Mutations in a Minibinder Against an Archaeal PadR Family Regulator

The target is a PadR family transcriptional regulator from Archaea.

Target sequence: MELARYTVRGLIGSVILHLLYRNPMHGYEIVNRIKELTGHSFGPGTIYPILYRMEEHGLIKSSWKKIGKRRMIKLYSLTEKGVETLNELKVLWREKLVKLIHSIIGH

Starting binder sequence: SLDGLSFEEKKKIYIEALRKLREILKEALKKLKKIPDIDPDIISDFEEGISAVNEALAHPNDLERMAFTIMMYYLMYRAVASEYLD

Here is the predicted structure of the unmutated complex.
């Protein structure tokens, strides 16, 4: 139960890094893109704490972007540390995917 | 390994993996539903996983989506199975 949710949260962090590598996004856009990419709907109560922890650890940063005359929205983007972490994760993901596929198909 | 495989070769492997994963999730769901006082969020997560696999199979040229779906839901399955089914 708790272990399963921690495993999924670790994957979601990697998905967020992947998404932000492509371009900066505000929180609702991240939520929608995670749903599209994974097929699983995570609410703001799950995603925003993950974003907070990622920013706390220096993987992402937020900045304010002006929309219209008096409106500001919070954009998230990768830090240099976030890019480095993503590059390391890509290697691990490639290796893990092969092992997972063998576990699913090749027994 | 997947290194050096063409787009079409990866596509075939991912589709096969997703089809088998769907059956794994369905079978696990049946067993989980028989556990007294099972957390209903676990049941919901497996139902959403089956739906996500079906959606990934409906877009078989989206290799990225298929790969993330395989990883996410096989890992979810192993975590839950290790606690409840193994």
């Amino acid at each position: 139960m708790e272990l399963a949710r921690y495993t999924v949260r670790g994957l979601i962090g990697s998905v967020i890094l992947h998404l932000l590598y492509r371009n900066p996004m505000h929180g609702y856009e991240i939520v929608n893109r995670i749903k599209e990419l994974t097929g699983h709907s995570f609410g703001p109560g799950t995603i925003y704490p993950i974003l907070y922890r990622m920013e706390e650890h220096g993987l992402i940063k937020s900045s304010w972007k002006k929309i219209g005359k008096r409106r500001m929205i919070k954009l998230y983007s990768l830090t240099e540390k976030g890019v480095e972490t993503l590059n390391e994760l890509k290697v691990l993901w490639r290796e893990k995917l092969v092992k997972l596929i063998h576990s699913i198909i090749g027994h | 390994s997947l290194d050096g495989l063409s787009f079409e070769e990866k596509k075939k492997i991912y589709i096969e993996a997703l089809r088998k994963l769907r059956e794994i999730l369905k079978e696990a769901l049946k067993k989980l539903k028989k556990i007294p006082d099972i957390d209903p969020d676990i049941i919901s997560d497996f139902e959403e996983g089956i739906s996500a696999v079906n959606e990934a199979l409906a877009h078989p040229n989206d290799l990225e989506r298929m790969a993330f779906t395989i990883m996410m839901y096989y890992l979810m399955y192993r975590a839950v199975a290790s606690e409840y089914l193994d």

Every structure and binding outcome described here is a computational prediction rather than a measurement.

1. I70Y: a far worse binder, by prediction. Ile70, in the binder's third helix, packs against target Leu97, whereas the mutant cannot be placed on the target with confidence. The larger, more polar tyrosine may not fit this hydrophobic site. The starting design remains the running best.

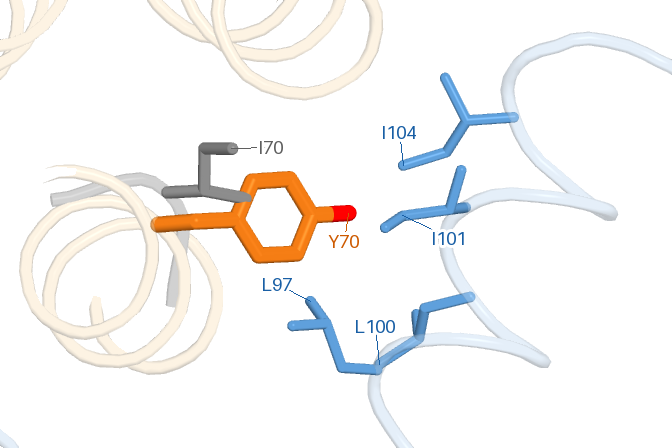
The I70Y site with target Leu97, Leu100, Ile101 and Ile104, showing the old side chain in gray, the new one in orange and target residues in blue. Each close-up shows one of several predicted models, with close polar atoms joined by dashes; the text counts only contacts that most of the models share.

2. In this binder, D3N is not predicted to alter binding. Asp3, in the binder's N-terminal loop, only grazes target Arg94, and asparagine finds no lasting partner. The negative charge seems to contribute little, and the mutation is not kept.

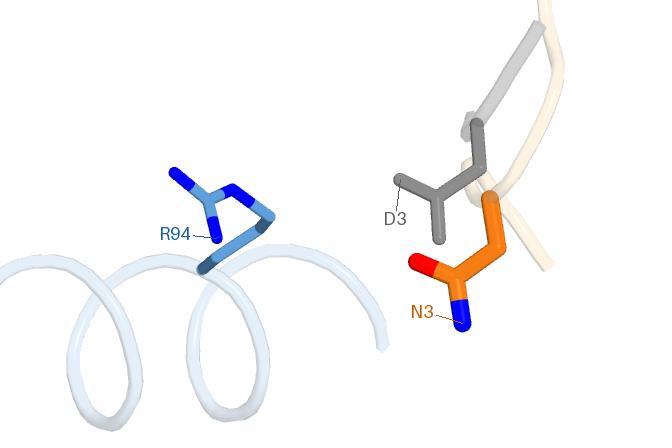
D3N beside target Arg94.

3. Predicted affinity for the target following L2I, with the running best as reference, is maintained. Leucine at this loop position rests on target Leu97 and Val98, while isoleucine reaches only Val98. Either hydrophobic shape appears adequate, and Leu2 stays.

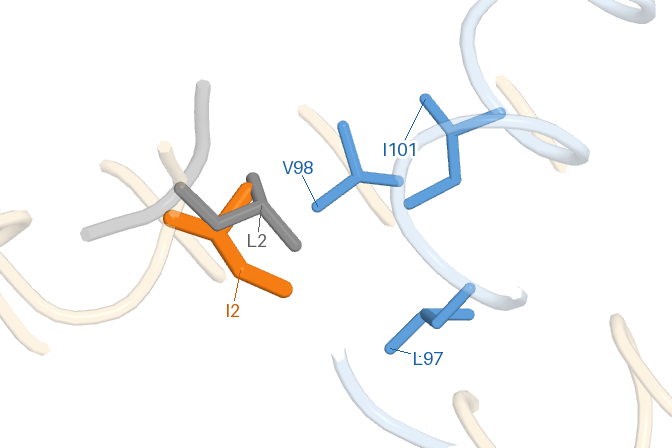
L2I with target Leu97, Val98 and Ile101.

4. E48D: no appreciable change in predicted binding. Glu48, in the binder's second helix, hydrogen-bonds to target His40 and packs against it. The shorter aspartate keeps the packing but loses the bond, which therefore seems dispensable. Glu48 is retained.

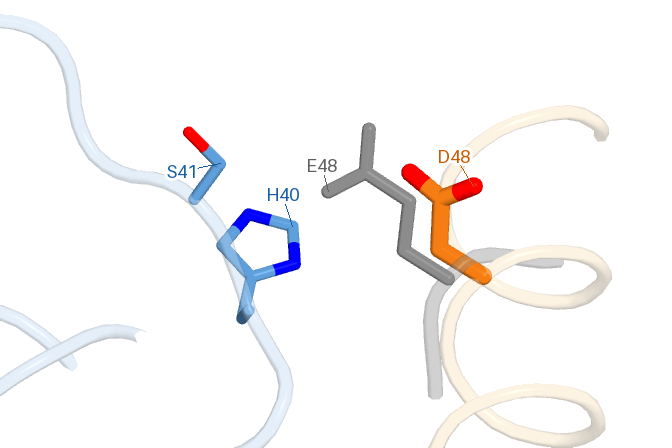
E48D with target His40 and Ser41.

5. In this binder, D45N leaves computed binding about the same. Asp45, also in the second helix, brushes target His40, and the neutral asparagine settles against it. Elsewhere, binder Lys20 replaces Ala17 on target Ile105, and binder Phe68 loses target Leu37. These shifts bring no net gain, and the mutant is set aside.

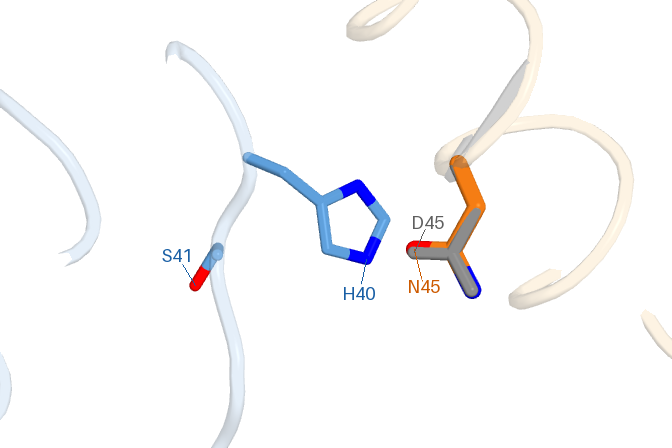
D45N with target His40 and Ser41, the old binder overlaid on the new pose.

6. Relative to the running best, affinity following M76N is expected to hold steady. Met76, in the binder's third helix, has no consistent target contact, and asparagine only skims target Val8. With so little interaction at stake, a polar side chain seems tolerable. Met76 stays.

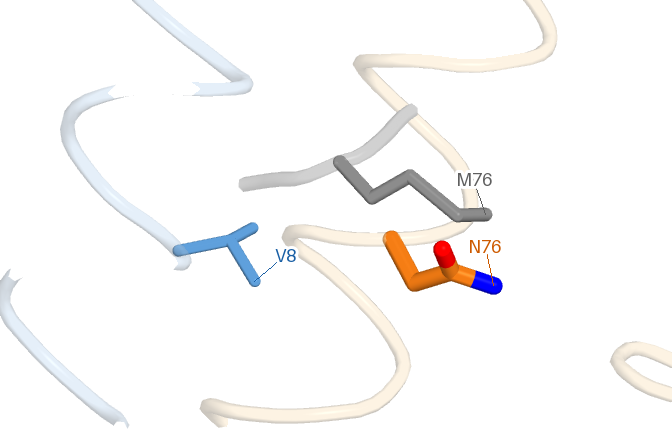
M76N near target Val8.

7. K20E: no real change in modelled binding. Lys20, in the binder's first helix, lightly touches target Ile104 and Ile105, and glutamate packs on both. These uncharged partners are probably indifferent to the sign of the charge. The mutation is not adopted.

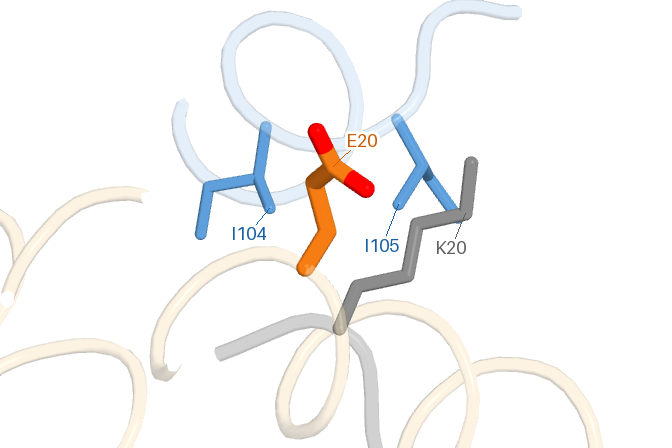
K20E with target Ile104 and Ile105.

8. In this binder, R65E is predicted to reduce binding sharply. Arg65, in the binder's third helix, hydrogen-bonds to the backbone of target Glu36, while the mutant yields no reliable bound structure. Glutamate cannot donate that bond and may be repelled by the acidic Glu36 side chain. Arg65 is retained.

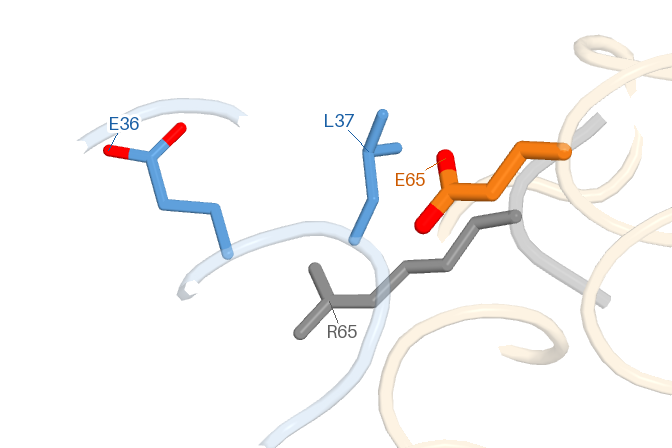
R65E with target Glu36 and Leu37.

9. Computed affinity following E16I, measured against the running best's prediction, increases. Both side chains pack on target Ile105 from the binder's first helix, but isoleucine offers it a wholly nonpolar partner. Binder Ile24 also gains target Ile104 and His107, and binder Phe68 gains target Leu11, although binder Ala17 and Glu64 lose some packing. A better hydrophobic match along the target's C-terminal helix plausibly explains the gain. This mutant becomes the running best.

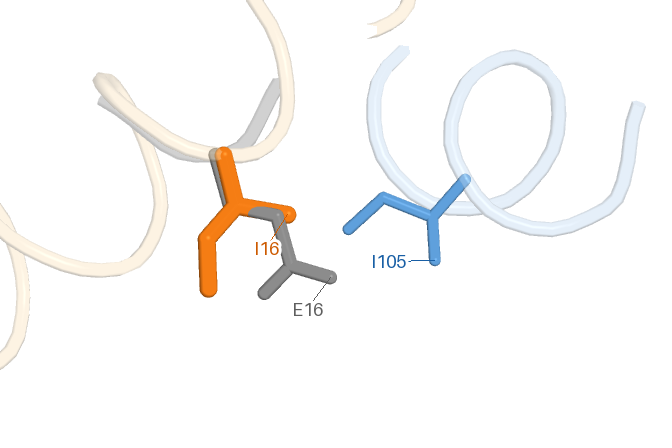
E16I against target Ile105.

10. A67D: a worse binder, as modelled. Ala67, in the binder's third helix, lies against target Leu97. Aspartate keeps that contact but brings a charge to a hydrophobic surface, where shedding water is probably costly. Other contacts shift too, with binder Glu48 and Met72 no longer packing on target His40. Ala67 stays.

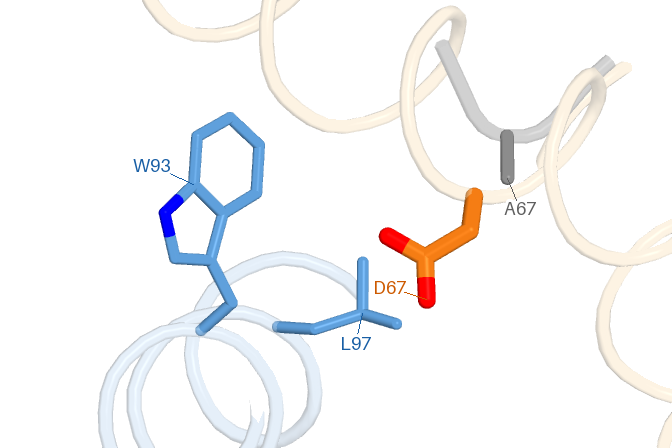
A67D with target Trp93 and Leu97.

11. In this binder, R65Q is expected to reduce binding. In the running best, Arg65 only grazes target Glu36, Leu37 and Gly39. Glutamine packs on Leu37, while binder Met72 loses target His40. These contacts explain little, but both replacements at position 65 remove a positive charge near Glu36, suggesting an electrostatic role for arginine. The mutation is dropped.

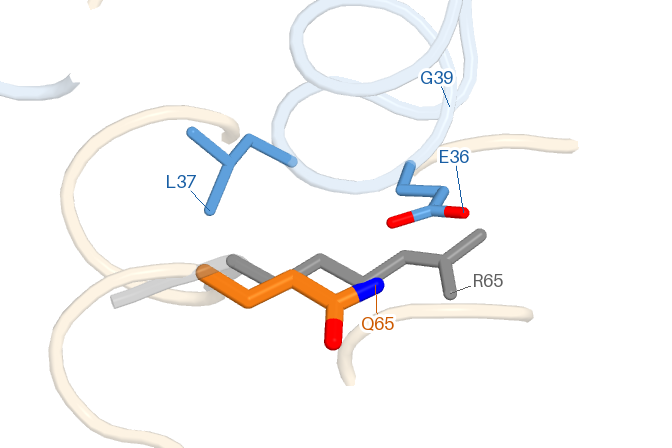
R65Q with target Glu36, Leu37 and Gly39.

12. Predicted affinity following M71V, with the running best as reference, decreases. Met71 extends from the binder's third helix to target Leu11, Trp93, Leu97 and Leu100. Valine reaches only Leu97 and Leu100, so the shorter side chain probably leaves this hydrophobic pocket underfilled. Met71 is retained.

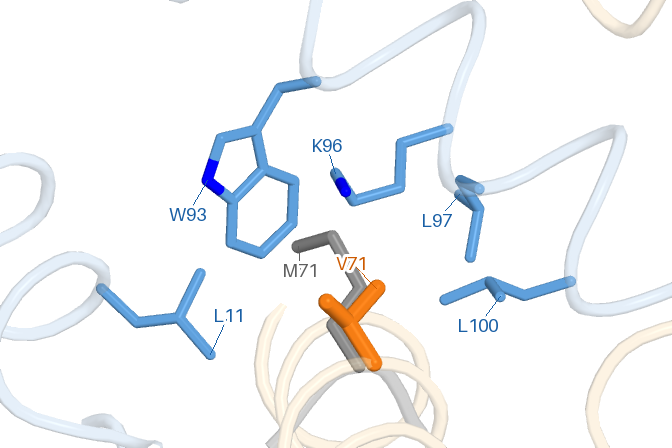
M71V with target Leu11, Trp93, Leu97 and Leu100.

13. M72L: a better binder, by prediction. Met72, in the binder's third helix, packs on target Leu11, Thr38, His40 and Phe42, and leucine keeps all but Thr38. The contacts alone do not account for the gain, though the less flexible leucine may pay a smaller price for settling into place. The mutation joins E16I in the running best.

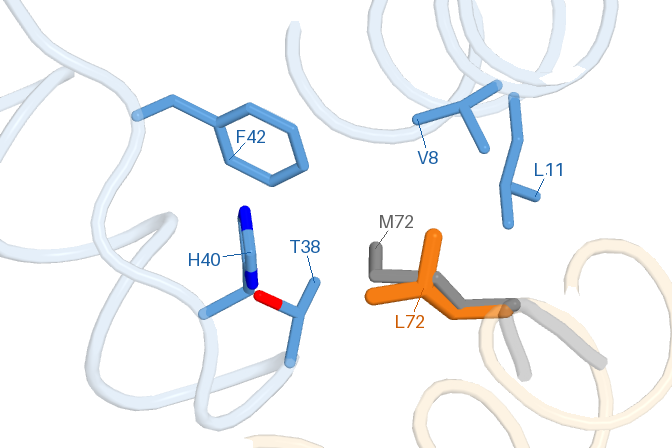
M72L with target Leu11, Thr38, His40 and Phe42.

14. In this binder, E47K does not noticeably alter predicted binding. Neither glutamate nor lysine at this position in the binder's second helix holds a contact with the target, which probably explains why the charge reversal matters so little. Glu47 stays.

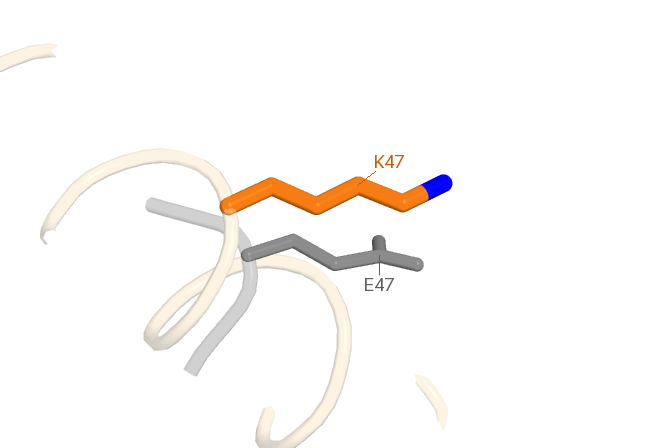
The E47K site, with no target residue close enough to be drawn.

15. Modelled affinity following F68Q falls steeply from that of the running best. Phe68, in the binder's third helix, packs on target Leu11, Val15 and Leu37, whereas no dependable complex emerges for the mutant. Polar glutamine is presumably a poor substitute for an aromatic ring among these hydrophobic side chains. Phe68 is retained.

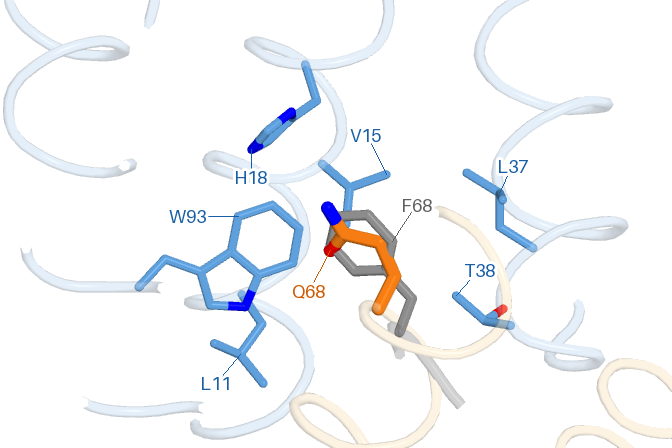
F68Q with target Leu11, Val15, His18 and Leu37.

16. D45F: essentially no change in computed binding. Phenylalanine packs on target His40, which Asp45 merely brushes. Meanwhile, binder Tyr73 loses His40 and hydrogen-bonds to the backbone of target Gly39 instead. As with asparagine, closer contact from position 45 brings no net benefit, and the mutation is not kept.

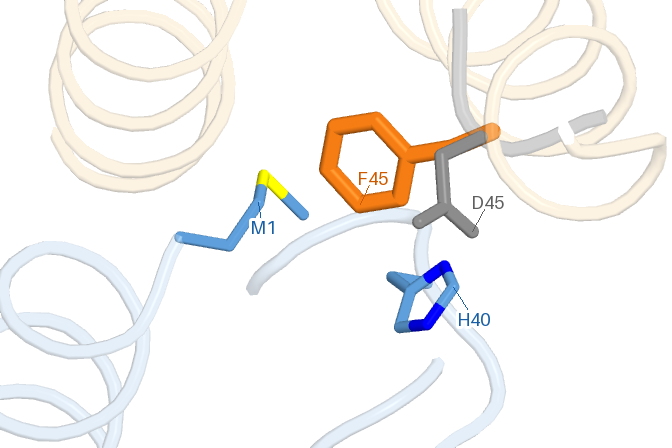
D45F with target Met1 and His40.

17. In this binder, Y73H is predicted to boost binding greatly. Tyr73, in the binder's third helix, packs on target His40 and hydrogen-bonds to it. Histidine keeps the packing but bonds to the backbone of target Thr38. Binder Met76 also gains target His40, and binder Glu83 packs on target Met1. The smaller ring may let the helix sit more snugly against the His40 loop. This mutant becomes the running best.

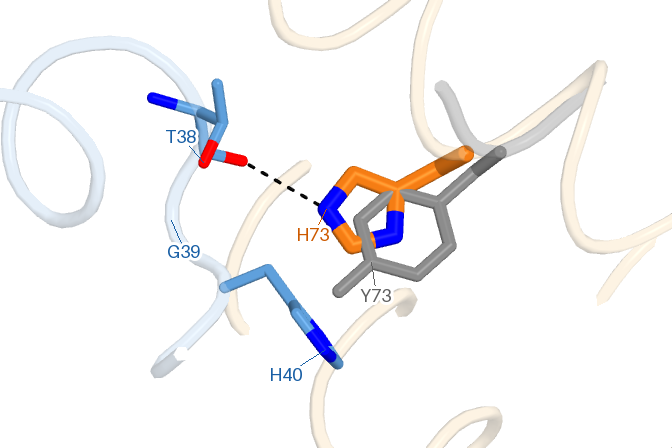
Y73H with target Thr38, Gly39 and His40.

The best design overall combines E16I, M72L and Y73H. It is predicted to bind far better than the starting design, and its interface is modelled with confidence.

Final binder sequence: SLDGLSFEEKKKIYIIALRKLREILKEALKKLKKIPDIDPDIISDFEEGISAVNEALAHPNDLERMAFTIMLHYLMYRAVASEYLD

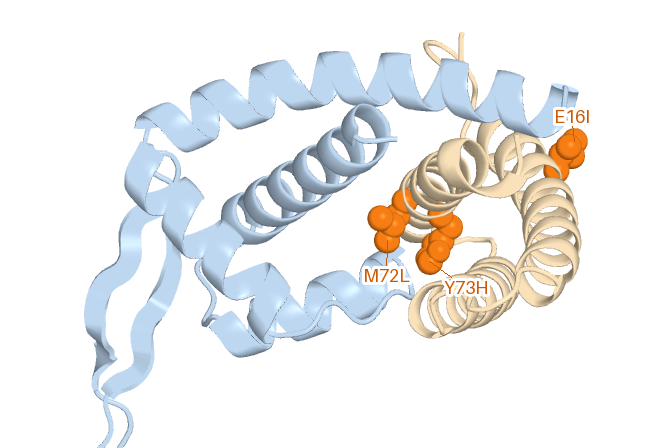
The whole final complex, with the target in pale blue, the binder in pale orange and the side chains that differ from the start as orange spheres.

The predictions favor a binder whose third helix presents well-fitted hydrophobic side chains to the target surface formed by Leu11, Val15, Leu37, Trp93, Leu97 and Leu100. On the binder, this means an aromatic ring at position 68, a long nonpolar side chain at 71, leucine rather than methionine at 72, and compact nonpolar residues such as Ala67 and Ile70 against target Leu97. The binder's first helix covers target Ile101, Ile104 and Ile105, with isoleucine preferred to glutamate at position 16.

Among polar residues, the predictions favor histidine at binder position 73, bonded to the target's Thr38 backbone, and a positively charged arginine at 65, near target Glu36. Binder Glu64 and Glu83 form salt bridges with target Arg22 and Arg5 in the final model, but their importance is untested. Binder positions 2, 3, 20, 45, 47, 48 and 76 tolerate the mutations tried without a predicted gain. The changes to avoid, on this computed evidence, are a negative charge at 67, a polar side chain at 68, a bulky ring at 70, a short side chain at 71 and loss of the positive charge at 65.